# Nanobody variants against an SH3 domain-containing protein from Ktedonobacterales

The starting design was a 124-residue nanobody (VHH) that sat against the strands and neighbouring loops of an SH3 domain-containing protein from Ktedonobacterales, using both its CDR loops and its framework. All structures and effects on binding described here are a computer model's estimates, presumably sensible but never measured.

Target sequence: MNRPQADPRRTCHVTKDYQASSPDPISVEAYESFAVSEKRSAWEDNPAWIWVWCTDQRGKSGWMPKNIIHMDADTKVGMTSSAYNAIELTVTVGQKLTIEHEESGWYWCYDQLGNHGWVPISHVLILS

Starting design: EVQLVESGGGVVQPGRSLRLSCAASGFTISDYNMHWVRQAPGKGLEWIGNIRSSGSTNYNPSLKSLVTISRDDSTNTLYLQMNSLRAEDTAIYYCAREVYSELNGFLSIRIGSWGKGTLVTVSS

Modelled complex:
């Protein structure tokens, strides 16, 4: 049985405040098409952590990791093999979070209220 | 070899202040984010705060008015100043060096090196 979401030993503490940048960013289901722009950003200047500015069919935009985008070379229409939501968590120092997975310098986390969102790796610390 | 050695612990009366030191060797302390963490008897690890390589500090909100973290780059030493000590501050205090590591394909920022700890007992 594969249980990636059942790895609760990956808890962390927030060591620096982070304010979520958008309340309703791009959100797509698996294989849902979205527009891929030319806009790129390397998180923390790391060339392995490339994010691409994309827009969903609702007209909502946000950063998506280049690593998960499958793009049609002719049309610049992208899709992902899994659902993706660009929502970020607003977090404060001392808060505890559970990490579900990592992507391009960010953690997909949930807080003690069950809210999910992205938090920069640099703003949290895993204790043992 | 990386070593962290805490000192300055002991028995102290409630309401008093205490400064802990952490002597670092094998690396330059100002190149890393450094943390203080404590463990009270029978409890889990509690993060106290950090000083980042830039010199900026962040503190656990429950302790923010009671603690100050500083470092002396010329002696490669980290400090924790604790004021208005209470019985609940009784714990082993550790200094810790943050590292960036990969664990089972999972990129993380975690503690890579711990000190031996120094015991602080707050007792009347």
């Amino acid at each position: 049985m594969n249980r990636p979401q059942a790895d609760p030993r990956r808890t962390c503490h927030v060591t620096k405040d982070y304010q979520a940048s958008s309340p309703d960013p791009i959100s797509v289901e698996a294989y849902e098409s979205f527009a891929v722009s030319e806009k790129r950003s390397a998180w923390e200047d790391n060339p392995a952590w490339i994010w691409v500015w994309c827009t969903d069919q609702r007209g909502k935009s946000g950063w998506m990791p280049k690593n998960i985008i499958h793009m049609d070379a002719d049309t610049k229409v992208g899709m992902t093999s899994s659902a993706y939501n660009a929502i970020e968590l607003t977090v404060t120092v001392g808060q505890k979070l559970t990490i579900e997975h990592e992507e391009s310098g960010w953690y997909w986390c949930y807080d003690q209220l069950g809210n999910h969102g992205w938090v920069p790796i640099s703003h949290v610390l895993i204790l043992s | 070899e990386v070593q962290l050695v805490e000192s300055g612990g002991g028995v102290v009366q409630p309401g008093r202040s205490l400064r802990l030191s952490c002597a670092a060797s094998g690396f330059t302390i100002s190149d890393y984010n450094m943390h203080w963490v404590r463990q009270a008897p029978g409890k889990g690890l509690e993060w106290i705060g950090n000083i980042r390589s830039s010199g900026s500090t962040n503190y656990n909100p429950s302790l923010k008015s009671l603690v100050t973290i500083s470092r002396d780059d010329s002696t490669n030493t980290l400090y924790l100043q604790m004021n208005s000590l209470r019985a609940e501050d009784t714990a082993i205090y550790y200094c810790a060096r943050e590292v960036y590591s990969e664990l089972n394909g999972f990129l993380s920022i975690r503690i890579g090196s711990w000190g031996k700890g120094t015991l602080v007992t707050v007792s009347s």

Residues are numbered sequentially along each chain, not by an antibody scheme. In the binder's CDR3, Phe106 lay against target Arg10, Ile99, Glu102 and Tyr107, and the backbones of Leu107 and Ile109 hydrogen-bonded to target Tyr107 and Ile126, respectively. Binder Tyr100 met target Trp49, while binder His35 and Ile111 rested on target Leu125. Asn58 in the binder's CDR2 bonded to the backbone of target Thr15, and framework residues Leu45, Trp47 and Pro61 together covered target Thr15, Val93 and Leu127. Each mutant was made from, and compared with, the best design so far, called the working design.

1. I109Y left predicted binding about the same. The tyrosine kept the backbone hydrogen bond to target Ile126 and the packing on Ile121, and also reached Ser122, while binder Leu107 lost its contact with target Glu102. The site seemed to have room for a ring without gaining from it, and the starting design stayed in place.

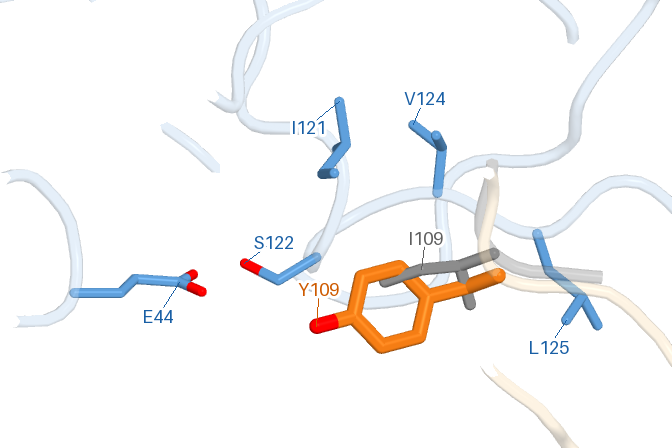
I109Y near target Ile121, Ser122 and Val124, with the old side chain in gray, the new one in orange and target residues in blue. Each close-up shows one of several predicted models, with close polar atoms joined by dashes; only those that persist from model to model count as bonds in the text.

2. F106D made the modelled interaction weaker. The phenylalanine had lain among target Arg10, Ile99, Glu102 and Tyr107, whereas the mutant could not be placed reliably. Aspartate removed a broad nonpolar surface and may have brought a negative charge too near target Glu102. Phe106 was kept.

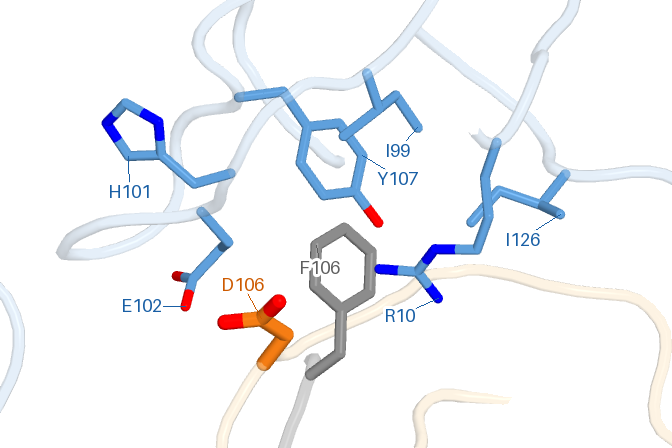
F106D beside target Arg10, Ile99, Glu102 and Tyr107.

3. E98S was predicted to destabilize the complex severely. Glu98, in the binder's CDR3, had only grazed target Leu125, yet with serine there the model found no convincing arrangement of the two proteins. So slight a contact did not explain the loss, though the glutamate may have helped to shape the loop. The change was dropped.

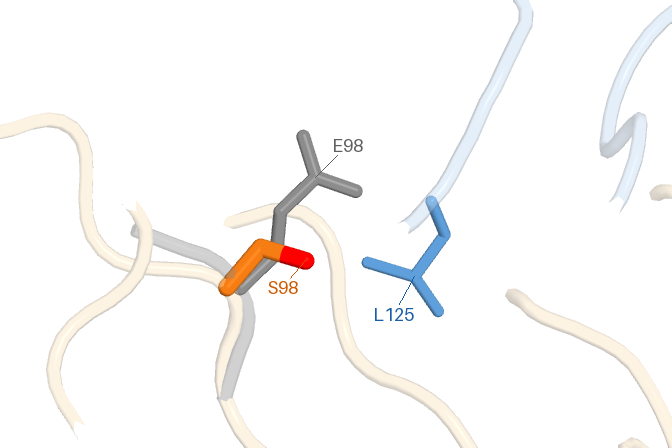
E98S near target Leu125, with the mutant laid onto the earlier design's pose.

4. With L107S, predicted binding was much stronger. Serine gave up the leucine's packing on target Glu102 but kept the backbone hydrogen bond to target Tyr107. Binder Phe106 now reached target Ile126 and binder Val37 met target Leu127, although binder Asn58 stopped packing on target Thr15. The smaller side chain probably let the surrounding residues settle more comfortably. This mutant became the working design.

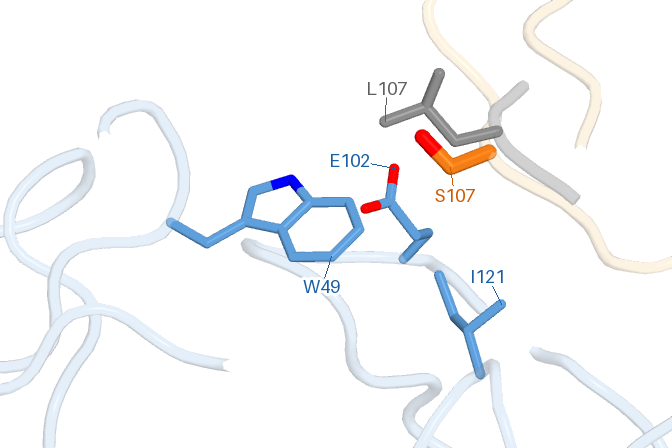
L107S with target Trp49, Glu102 and Ile121.

5. I109S weakened the modelled interaction greatly. The backbone bond to target Ile126 survived, but the packing on target Ile121 and Ser122 disappeared. Binder Val37 and Leu45 also came off target Leu127, binder Arg110 left target Ile126, and binder Arg52 ended up near the like charge of target Lys16. New contacts on target Thr15 and Leu125 did not compensate. The position appeared to need side-chain bulk as well as its backbone bond, and Ile109 stayed.

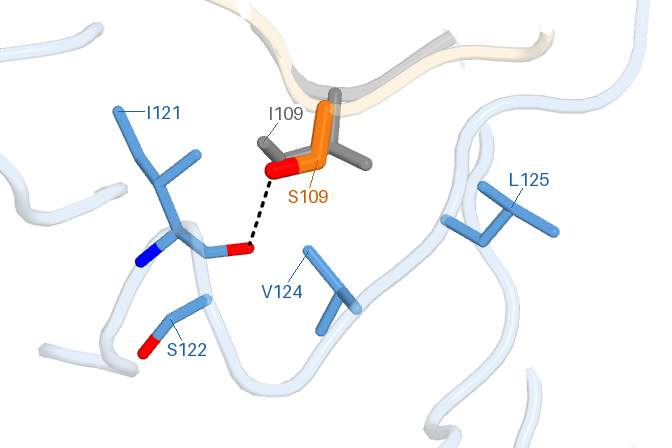
I109S beside target Ile121, Ser122 and Val124.

6. S107I+R110W gave far weaker predicted binding and was set aside. Binder Ser107 had bonded through its backbone to target Tyr107, and binder Arg110 had rested on target Ile126. With both enlarged, the nanobody's placement became uncertain. Crowding was a plausible cause, but this mutant alone could not divide the blame.

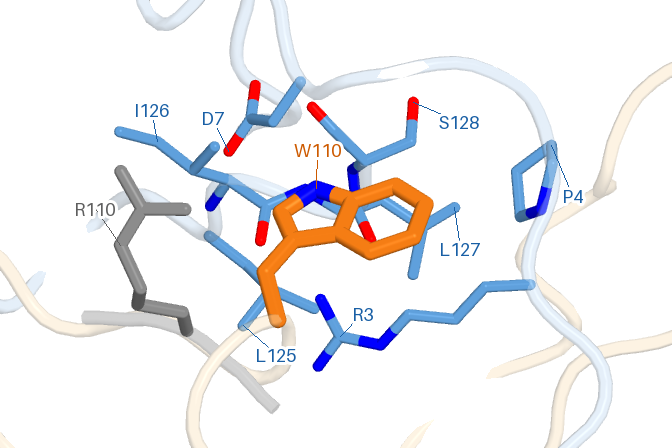
R110W near target Asp7, Ile126 and Ser128, with the mutant laid onto the earlier design's pose.

7. S107I alone was predicted to destabilize the complex. Isoleucine kept the backbone bond and added packing on target Trp49 and Glu102, but binder Val37 lost target Leu127 and binder Phe106 lost target Ile126. Local bulk seemed to cost a better fit elsewhere, and serine remained. The loss was smaller than in mutant 6, suggesting that R110W had done additional harm there.

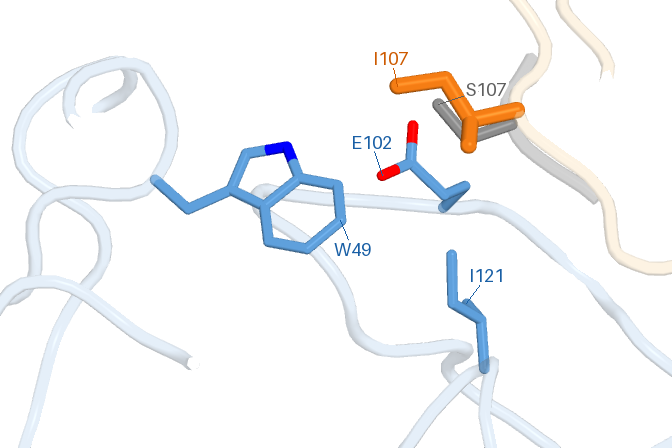
S107I with target Trp49, Glu102 and Ile121.

8. The modelled interaction got much weaker with S108N+I109L. Binder Ser108 had only brushed target Tyr107, Ile121 and Ile126, while binder Ile109 had supplied packing and a backbone bond. The mutant had no dependable pose, so neither change could be singled out, and neither was kept. Asparagine may have lacked room, or leucine's different branching may have fitted poorly.

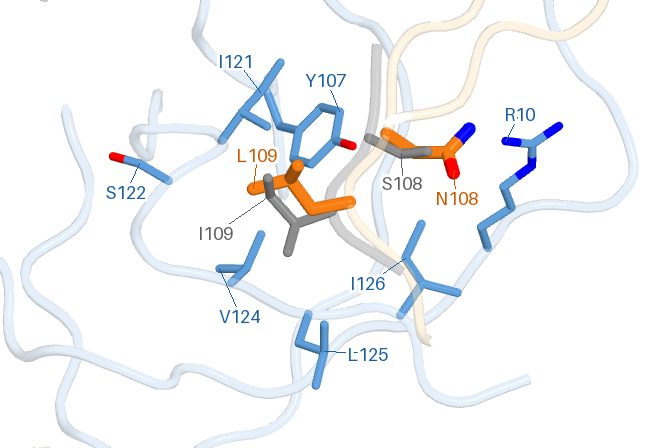
S108N+I109L among target Tyr107, Ile121, Ser122 and Ile126.

9. F106V made predicted binding much weaker. Where phenylalanine had spanned target Ile99, Glu102, Tyr107 and Ile126, valine scarcely reached Glu102. Binder Ser107 gained a backbone bond to that glutamate, but binder Val37 and Arg110 lost their packing on target Leu127 and Ile126. Being nonpolar was apparently not enough without the ring's reach, and Phe106 was retained.

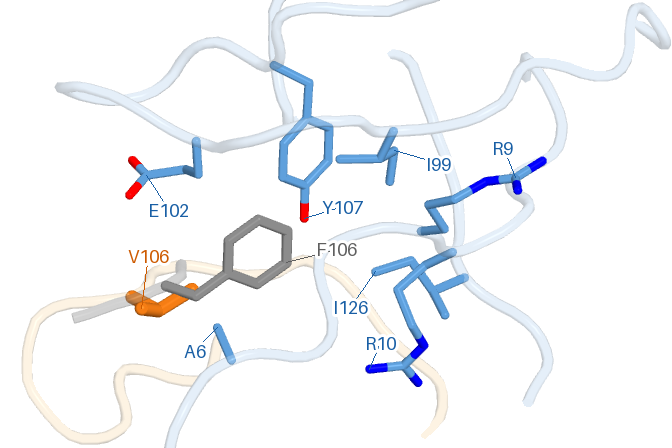
F106V near target Ile99, Glu102, Tyr107 and Ile126.

10. S107V weakened the modelled interaction. Valine preserved the backbone bond to target Tyr107 and added packing on target Glu102, and binder Asn58 regained its packing on target Thr15. These contacts did not explain the loss, but the result agreed with those for leucine and isoleucine in suggesting that larger, branched side chains suited this position poorly. The working design was unchanged.

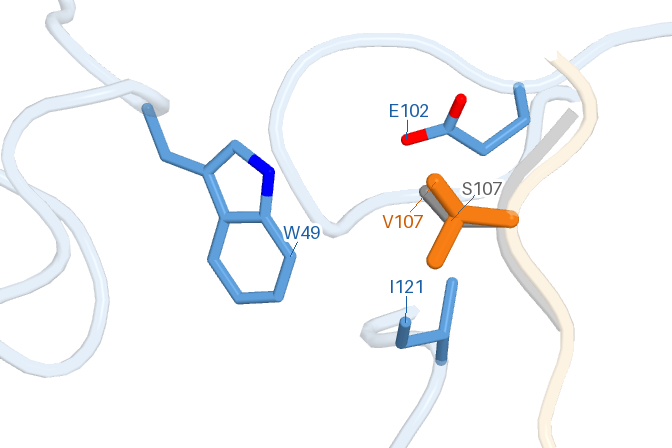
S107V beside target Trp49, Glu102 and Ile121.

11. Y100A was predicted to destabilize the complex. The tyrosine had leaned on target Trp49, and alanine made no lasting contact with the target. Binder Phe106 also lost target Ile126, and new packing elsewhere on target Thr15 and Glu102 did not make up the difference. The missing contact between aromatic rings was the likeliest cause, and Tyr100 stayed.

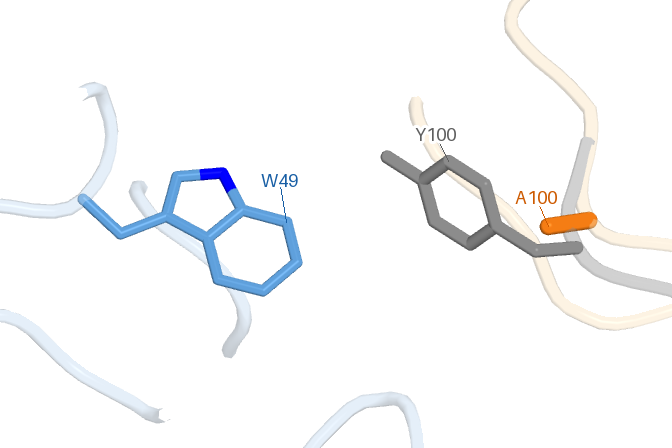
Y100A next to target Trp49.

12. Predicted binding was weaker with R52Q. Arg52, in the binder's CDR2, had lightly touched target Thr15 and Ser122, whereas glutamine held on to neither. The arginine's length or charge may have mattered, though such marginal contacts offered little explanation. The change was not carried forward.

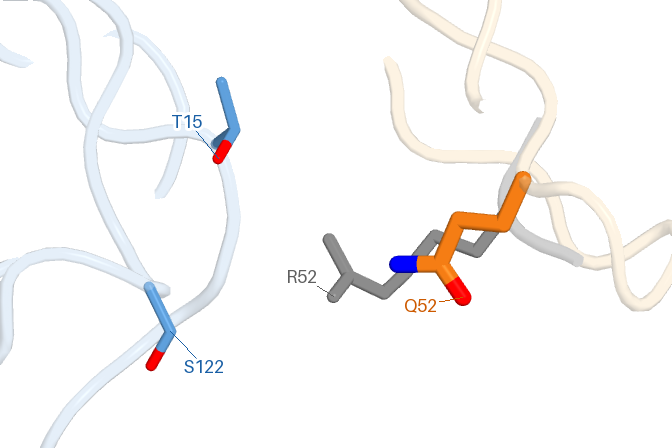
R52Q near target Thr15 and Ser122.

13. L103R+S107T made the modelled interaction weaker and was dropped. Binder position 103 had no persistent target contact as either leucine or arginine. Threonine at 107 kept the backbone bond to target Tyr107 and added packing on target Ile121. Its branching resembled that of valine and isoleucine, which had also fared worse than serine, but an effect of the new charge at 103 could not be excluded.

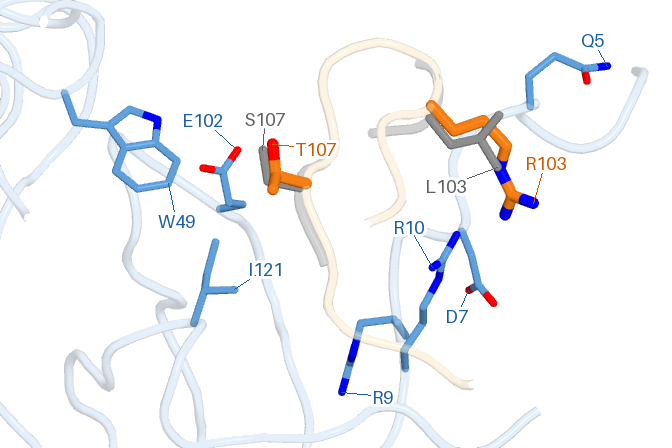
L103R+S107T with target Arg9, Arg10, Trp49, Glu102 and Ile121.

14. N58S+I109Y was predicted to stabilize the complex. Binder Ser58 kept the asparagine's contact with target Val93 and made a hydrogen bond to the backbone of target Thr15, while binder Tyr109 preserved the isoleucine's contacts. Binder Arg52 also bonded to the Thr15 backbone, and binder Glu98 packed against target Leu125. The new bonds hinted at a better-seated CDR2, but N58S was never tried alone and I109Y had been neutral only in a different background. Both changes entered the working design.

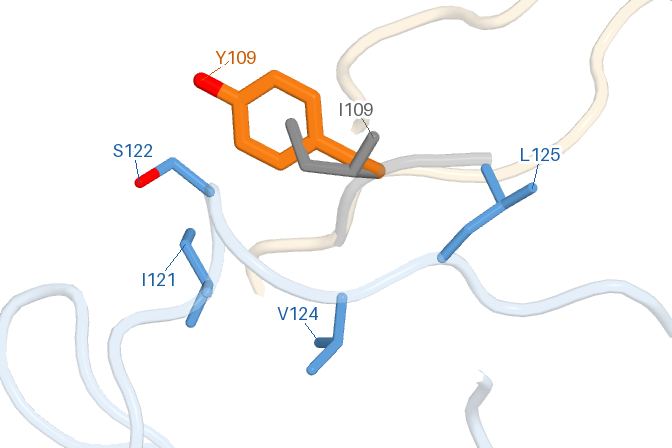
I109Y beside target Ile121, Ser122, Val124 and Leu125.

15. S107A made predicted binding stronger. Alanine kept the backbone bond to target Tyr107, added another to target Glu102 and packed against that glutamate. The serine hydroxyl was evidently dispensable, and a methyl group seemed small enough to touch the target without disturbing the fit. Ala107 was carried forward.

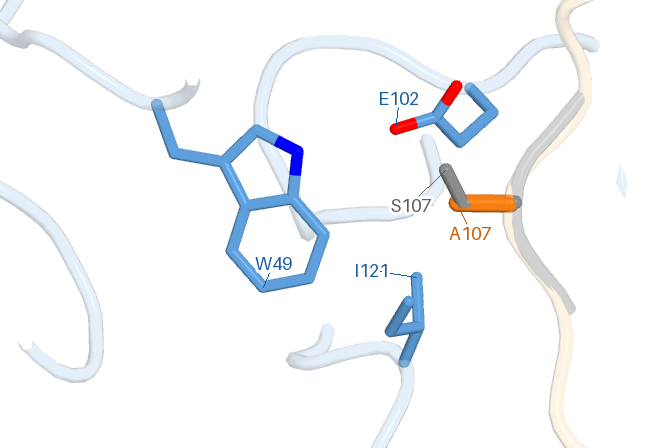
S107A with target Trp49, Glu102 and Ile121.

16. R52Y+Y109E left the modelled interaction far weaker. Binder Arg52 had bonded to the backbone of target Thr15, and binder Tyr109 had covered target Ile121 and Ser122. The mutant could not be positioned with any confidence. Losing the arginine's bond or putting a charge against nonpolar Ile121 could each have been costly, and neither change was kept.

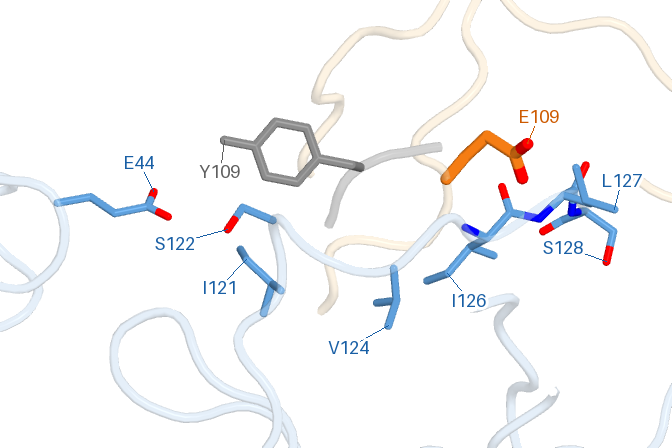
Y109E near target Glu44, Ile121, Ser122 and Ile126, with the mutant laid onto the earlier design's pose.

17. With Y100L, predicted binding was weaker. Leucine still lay against target Trp49, but binder Glu98 lost its packing on target Leu125, as did binder Arg110 on target Ile126. Together with the alanine result, this suggested that a flat aromatic ring suited the tryptophan and supported the loop better than an aliphatic group. Tyr100 remained.

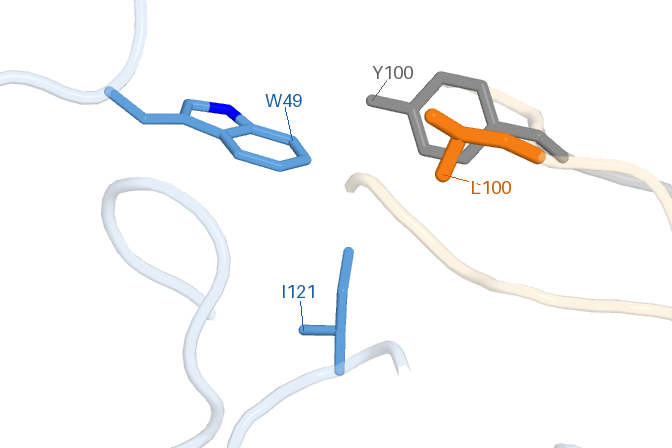
Y100L beside target Trp49 and Ile121.

18. F106L was predicted to destabilize the complex. Leucine held on to target Glu102 and Tyr107 but did not reach Arg10, Ile99 or Ile126. As with valine, a smaller nonpolar side chain seemed unable to cover this broad patch, and the change was discarded.

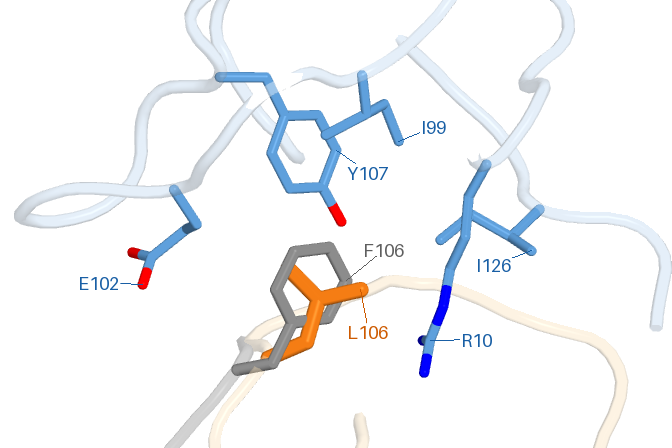
F106L among target Arg10, Ile99, Glu102, Tyr107 and Ile126.

The best design of the series was mutant 15, which differed from the start by N58S+L107A+I109Y. Its interface was modelled with confidence, and its predicted binding was much stronger than that of the starting design.

Final design: EVQLVESGGGVVQPGRSLRLSCAASGFTISDYNMHWVRQAPGKGLEWIGNIRSSGSTSYNPSLKSLVTISRDDSTNTLYLQMNSLRAEDTAIYYCAREVYSELNGFASYRIGSWGKGTLVTVSS

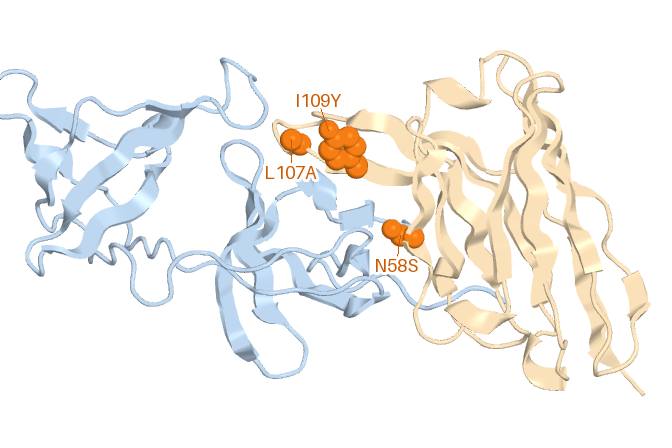
The whole final complex, with the target in pale blue, the binder in pale orange and the side chains that differ from the start as orange spheres.

Against this target, the predictions favored a CDR3 held by backbone hydrogen bonds to target Glu102, Tyr107 and Ile126, with large and small side chains in particular places. Binder position 106 did best with phenylalanine spread over the patch around target Ile99 and Tyr107, and position 100 with tyrosine against target Trp49. Binder position 109 accepted isoleucine or tyrosine on target Ile121, whereas position 107 called for something very small, with alanine ahead of serine. The predictions also favored keeping binder Glu98 and Arg52, and the best design had both Arg52 and Ser58 bonded to the backbone of target Thr15, with nonpolar framework residues covering target Val93 and Leu127. They argued against shrinking the binder's aromatic residues at 100 and 106, putting small polar or acidic groups at 106 or 109, and adding bulk at 107 or probably 110. At 107, a larger side chain fared worse even when it made more contacts of its own.